A binder for this type II toxin-antitoxin system RelE/ParE family toxin, from Actinomycetes, faces a mixed chemical problem. The site sets greasy loop and strand side chains among acidic and basic ones, and covering the former can strip water from the latter.

Target sequence: MSWAVRYAPRAAKALRKLDKPVARRVTDAMHRLAEREDPASACKALSGPLVGMWRLRVGDYRVIMDIRRSELIIIALDVGHRSTAYDD

Starting nanobody (VHH): ELQLVESGGGLVQAGGSLTVSCAASGFTISDYLMGWSRQAPGKERELVAAITQIGRTNYADTVKGRFTISRDNAKNTLYLQMNSLKPEDTAMYYCAKYDPFSDDGAGYWGQGTQVTVSG

Numbering runs sequentially along each chain and follows no antibody scheme. Every swap is in the binder and is made on the running best. All structures and binding effects come from a predictive model, and none is measured.

## Variant 1

Binder Tyr32, in CDR1, hydrogen-bonds to target Arg10, while Pro100, in CDR3, rests against target Ile64 and Asp78. What does p.Tyr32Arg + p.Pro100Arg do?

Prediction: The variant is predicted to bind worse than the start, with no reliable placement on the target. Repulsion between the new Arg32 and target Arg10 is plausible, but either swap could be responsible.

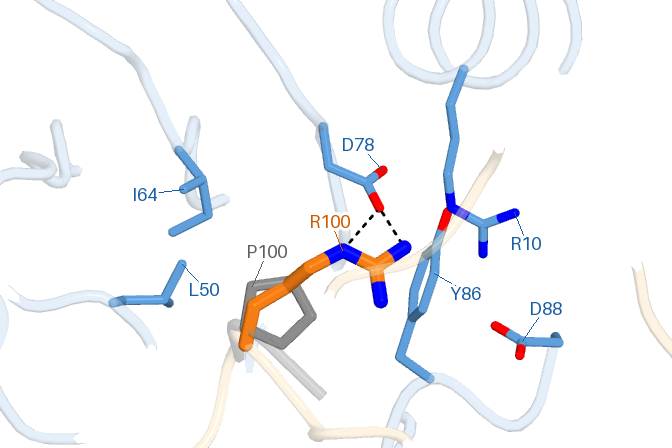
The p.Pro100Arg swap (old side chain gray, new orange) is shown with target residues in blue, including Ile64 and Asp78. Here and below, any dashes link polar atoms that lie close in one sampled model; the text counts only contacts that most of the models share.

## Variant 2

In CDR3, Tyr98 lies against target Pro49. How does p.Tyr98Trp fare?

Prediction: The modelled interaction gets weaker, and the binding position becomes uncertain. Aromatic rings often pair well with proline, but the larger indole may not fit here.

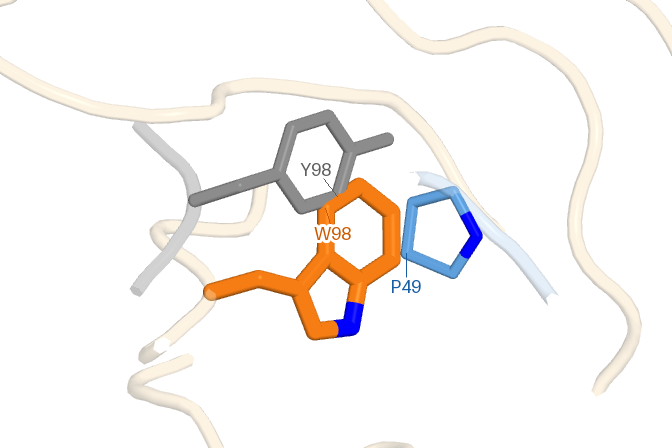
The p.Tyr98Trp swap appears with target Pro49.

## Variant 3

Thr52 of CDR2 only grazes target Met53. What follows from p.Thr52Asn?

Prediction: This is a better predicted binder and becomes the running best. Asn52 settles against target Met53 and hydrogen-bonds to target Asp66. Binder Asn58 gains a hydrogen bond to the target backbone at Gly48, while binder Gln53 loses its bond at Leu77. The amide probably reaches a partner that threonine cannot.

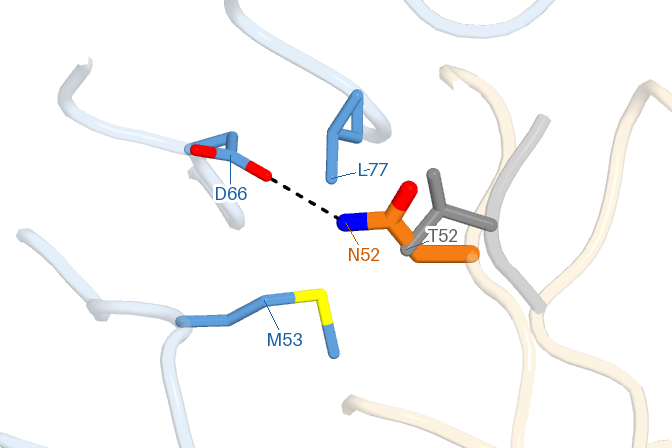
Target Met53, Asp66 and Leu77 are drawn with p.Thr52Asn.

## Variant 4

Ile54, also in CDR2, sits against target Asp66, Ile75 and Leu77. What is the effect of p.Ile54Thr?

Prediction: It comes out behind in the prediction. Thr54 hydrogen-bonds to Asp66 and still meets Ile75, but leaves Leu77, and some packing elsewhere is lost. A polar bond apparently cannot replace nonpolar cover here.

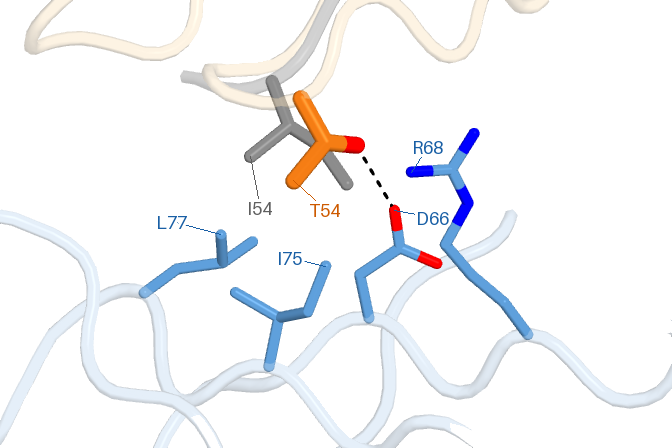
The p.Ile54Thr swap is shown with target Asp66, Arg68, Ile75 and Leu77.

## Variant 5

Binder Asn52 touches target Met53 and hydrogen-bonds to target Asp66. How does the similarly sized p.Asn52Asp compare?

Prediction: The modelled interaction gets far weaker, and no dependable pose emerges. The likely cause is that a hydrogen-bond donor becomes a negative charge facing the negative Asp66.

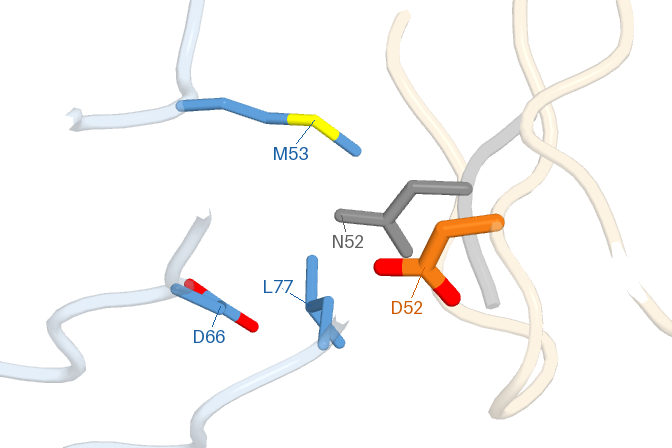
The p.Asn52Asp swap appears with target Met53, Asp66 and Leu77.

## Variant 6

In CDR3, Gly105 skims target Pro49, and Tyr108 has no lasting target contact. What happens with p.Gly105Arg + p.Tyr108Trp?

Prediction: Predicted binding is about level, so neither swap is kept. Neither new side chain engages the target steadily, which may be why the bulk is tolerated.

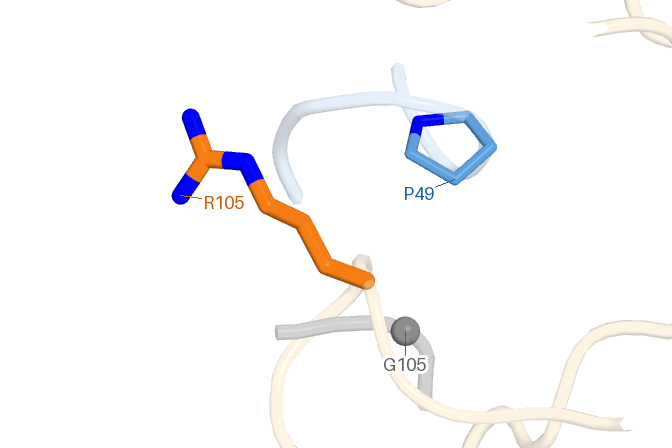
Target Pro49 is drawn with p.Gly105Arg.

## Variant 7

Leu33 of CDR1 contacts target Pro49, Leu50 and Met53, while binder Asn52 spans target Met53 and Asp66. Where does p.Leu33Tyr + p.Asn52Tyr land?

Prediction: It is a poorer predicted binder, and the pose shifts. Tyr33 keeps only target Leu50. Tyr52 meets target Leu50 and Met53 and hydrogen-bonds to the target backbone at Pro49 and Val51, giving up Asp66. Binder Tyr32 loses its hydrogen bond to target Arg10. One or both rings may crowd the nanobody out of position.

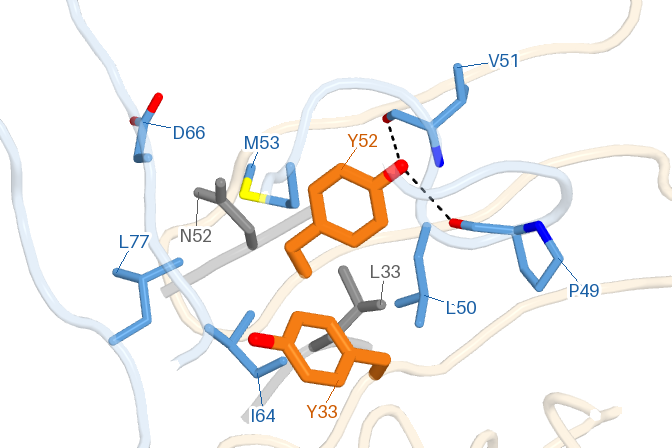
The swaps p.Leu33Tyr + p.Asn52Tyr appear with target residues including Pro49, Leu50, Val51, Met53 and Asp66.

## Variant 8

Binder Pro100 now rests on target Leu50 and Ile64, and binder Ser102 has no regular partner on the target. What does p.Pro100Asp + p.Ser102Val do?

Prediction: The pair is predicted to bind worse. Asp100 keeps Ile64 but sits near target Asp78, while Val102 only brushes Leu50. Repulsion between the acids is a reasonable suspect, though it is not isolated.

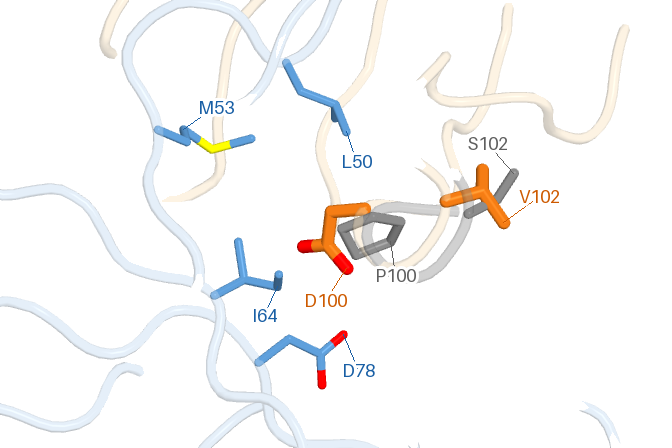
Target Leu50, Met53, Ile64 and Asp78 are shown with p.Pro100Asp + p.Ser102Val.

## Variant 9

With binder Pro100 still on target Leu50 and Ile64, what comes of p.Pro100Thr?

Prediction: The modelled interaction is essentially unchanged, and proline stays. Thr100 touches the same residues, suggesting that a compact, uncharged side chain suffices.

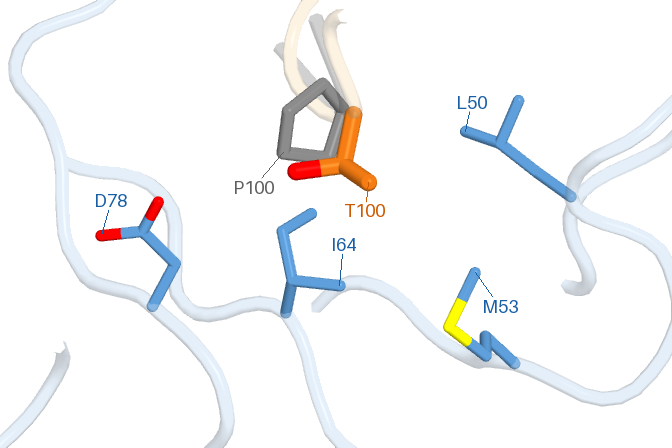
The p.Pro100Thr swap is drawn with target Leu50, Met53, Ile64 and Asp78.

## Variant 10

Phe101 of CDR3 lies across target Arg62, Ile64, Asp78, Val79 and Gly80, and binder Asn52 engages target Met53 and Asp66. How does p.Asn52Lys + p.Phe101Leu fare?

Prediction: It comes out far behind in the prediction, without a trustworthy pose. Lysine may be too long despite a charge that complements Asp66, and leucine may underfill the space the ring leaves. Their effects cannot be separated.

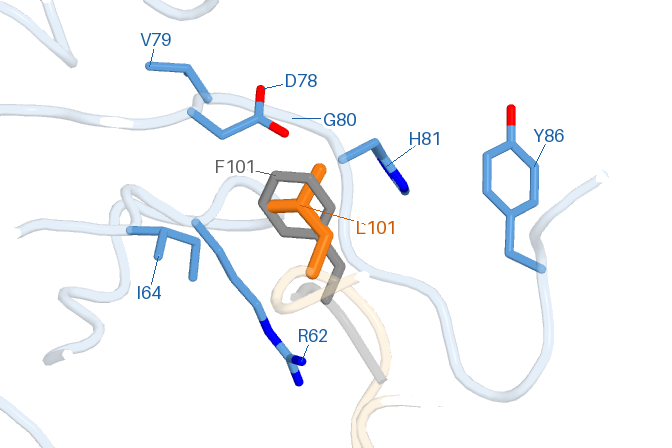
The p.Phe101Leu swap appears with target residues including Arg62, Ile64, Asp78, Val79 and Gly80.

## Variant 11

Binder Ile54 covers target Asp66, Ile75 and Leu77. What is the effect of p.Ile54Arg?

Prediction: The variant is a far poorer predicted binder and cannot be placed with confidence. A long, charged side chain probably suits this largely nonpolar patch badly, and target Arg68 may repel it.

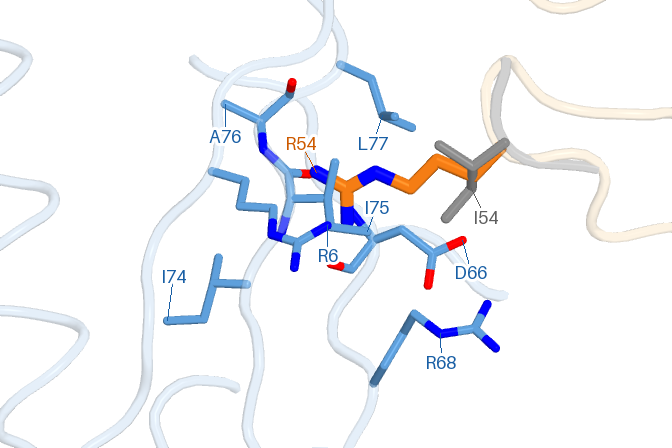
The p.Ile54Arg variant is laid onto the earlier design's pose, with target residues including Asp66, Arg68, Ile75 and Leu77.

## Variant 12

Asp99, in CDR3, makes no consistent target contact. What follows from p.Asp99Asn?

Prediction: It is predicted to bind about as well and is not carried forward. Binder Asn99, Tyr32, Pro100 and Phe101 all pick up target Tyr86, while contacts with target Gly48, Pro49 and Gly52 are lost. Gains and losses may cancel.

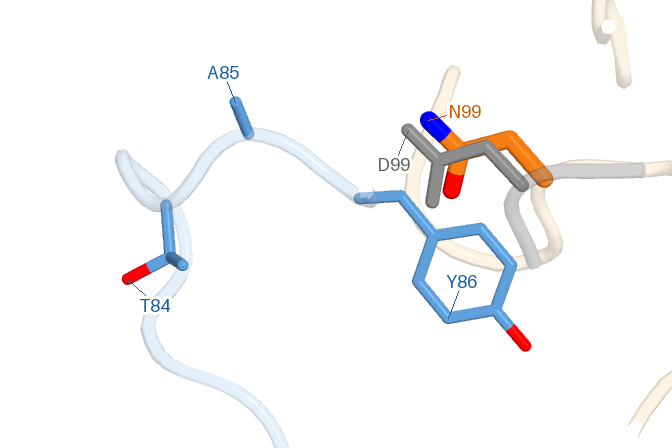
Target Thr84, Ala85 and Tyr86 are drawn with p.Asp99Asn.

## Variant 13

Asp31 of CDR1 leans on target Arg10, while binder Asp99 has no steady target partner. Where does p.Asp31Glu + p.Asp99Ser land?

Prediction: The modelled interaction gets weaker. Glu31 keeps Arg10 and adds a salt bridge to target Lys13, Ser99 stays unengaged, and binder Asn58 loses its bond to target Gly48. That bond also vanishes in neutral variants, so the contacts do not explain the result.

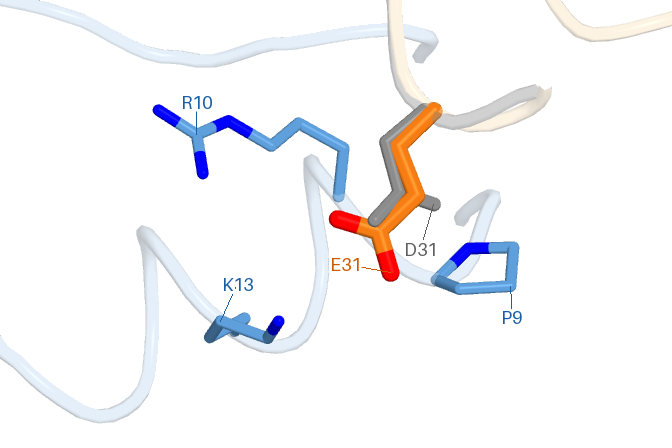
The p.Asp31Glu swap is shown with target Pro9, Arg10 and Lys13.

## Variant 14

Neither Lys97 nor Tyr108, at the ends of CDR3, touches the target consistently. What does p.Lys97Pro + p.Tyr108Glu do?

Prediction: The variant is predicted to bind worse. Neither new residue engages the target, and binder Asn58 moves its hydrogen bond from the target backbone at Gly48 to Val51. Proline might distort the base of the loop, but the contacts give no clear cause.

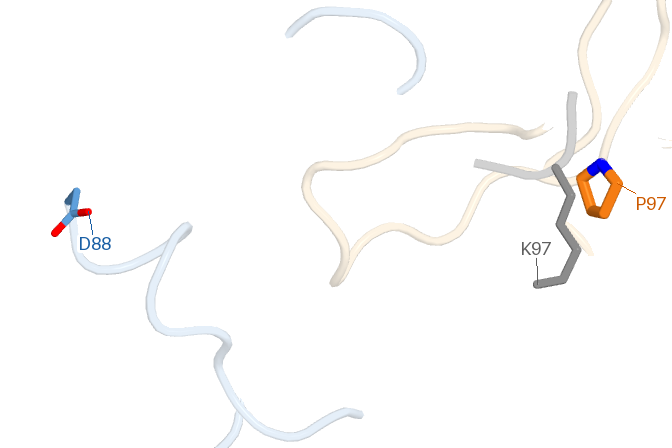
The p.Lys97Pro swap appears with target Asp88.

## Variant 15

Binder Ile54 meets target Asp66, Ile75 and Leu77, and binder Gly105 just reaches target Pro49. How does p.Ile54Val + p.Gly105Ala compare?

Prediction: It comes out ahead in the prediction, and both swaps join the running best. Val54 keeps isoleucine's partners, and its backbone hydrogen-bonds to target Arg68. Ala105 nestles against target Pro49 and Leu50, and binder Asn52 now reaches target Leu77. Small nonpolar groups may allow closer seating, though neither swap can be credited alone.

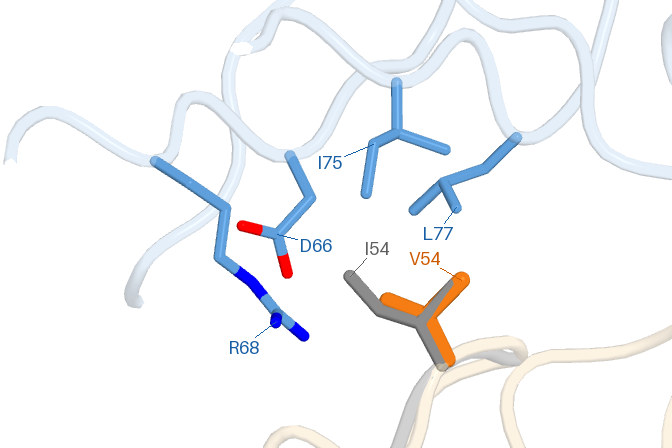
Target Asp66, Arg68, Ile75 and Leu77 are shown with p.Ile54Val.

## Variant 16

Ile29 in CDR1 and Ala106 in CDR3 both lack lasting target contacts. What happens with p.Ile29Phe + p.Ala106Lys?

Prediction: The modelled interaction gets stronger, making this the running best. Neither new residue holds a target contact, but binder Asp31 gains a salt bridge to target Lys13. Binder Arg56 and Asn58 hydrogen-bond to the target backbone at Gly52 and Pro49 respectively, and Arg56 no longer sits close to the like-charged target Arg68. The effect is presumably indirect, perhaps through loop shape.

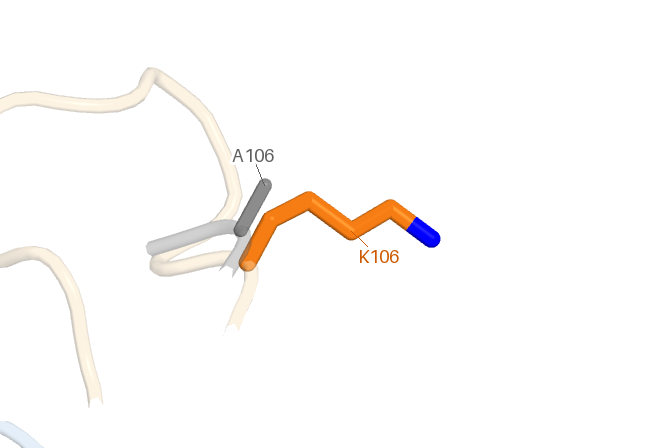
The p.Ala106Lys swap is shown with no target residue near enough to draw.

## Variant 17

Asp104 of CDR3 has no stable contact with the target. What comes of p.Asp104Tyr?

Prediction: The two designs come out about even in the prediction, and aspartate stays. Tyr104 is also unengaged. Binder Lys106 reaches target Asp88, but binder Arg56 again approaches target Arg68, possibly offsetting it.

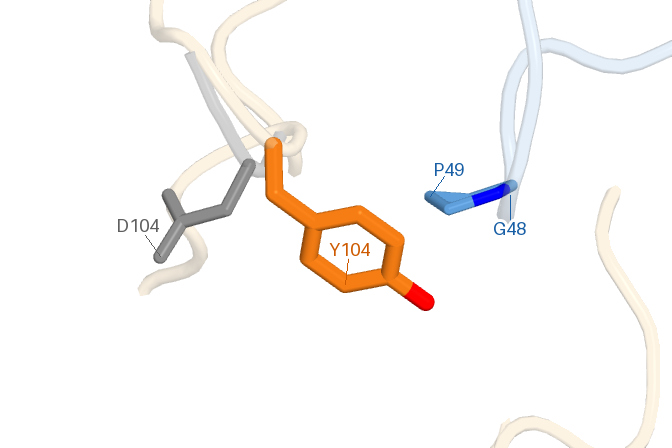
The p.Asp104Tyr swap is drawn with target Gly48 and Pro49.

## The resulting design

The overall best is variant 16, which carries p.Ile29Phe + p.Thr52Asn + p.Ile54Val + p.Gly105Ala + p.Ala106Lys. It is predicted to bind far better than the start, with a confidently modelled interface.

Final sequence: ELQLVESGGGLVQAGGSLTVSCAASGFTFSDYLMGWSRQAPGKERELVAAINQVGRTNYADTVKGRFTISRDNAKNTLYLQMNSLKPEDTAMYYCAKYDPFSDDAKGYWGQGTQVTVSG

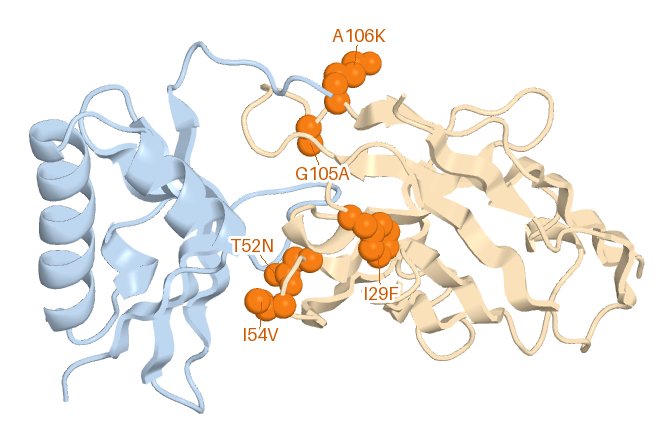
The whole final complex shows the target in pale blue and the binder in pale orange, with side chains that differ from the start as orange spheres.

In CDR2, the predictions favor a neutral amide at position 52 to hydrogen-bond with target Asp66, and a branched nonpolar residue at 54 over target Ile75 and Leu77. Binder Arg56 supplies the salt bridge to Asp66 and, with binder Asn58, bonds to the backbone of the target loop.

Around target Pro49 and Leu50, the favored design uses binder Leu33, Tyr98 and a small Ala105, helped by framework Leu47. It keeps a compact, uncharged residue at binder position 100 and lays binder Phe101 across the target strands, while binder Asp31 and Tyr32 meet target Arg10 and Lys13. Support for binder positions 31 to 33, 101 and 105 rests on contacts and paired swaps, so it is less certain.

The predictions argue against an acid at binder position 52, threonine or arginine at 54, and tryptophan at 98. More tentatively, they disfavor charge at 100 and large side chains at 33 and 52. Overall they favor a close fit that preserves nonpolar packing, since an added hydrogen bond or salt bridge does not ensure a better predicted binder.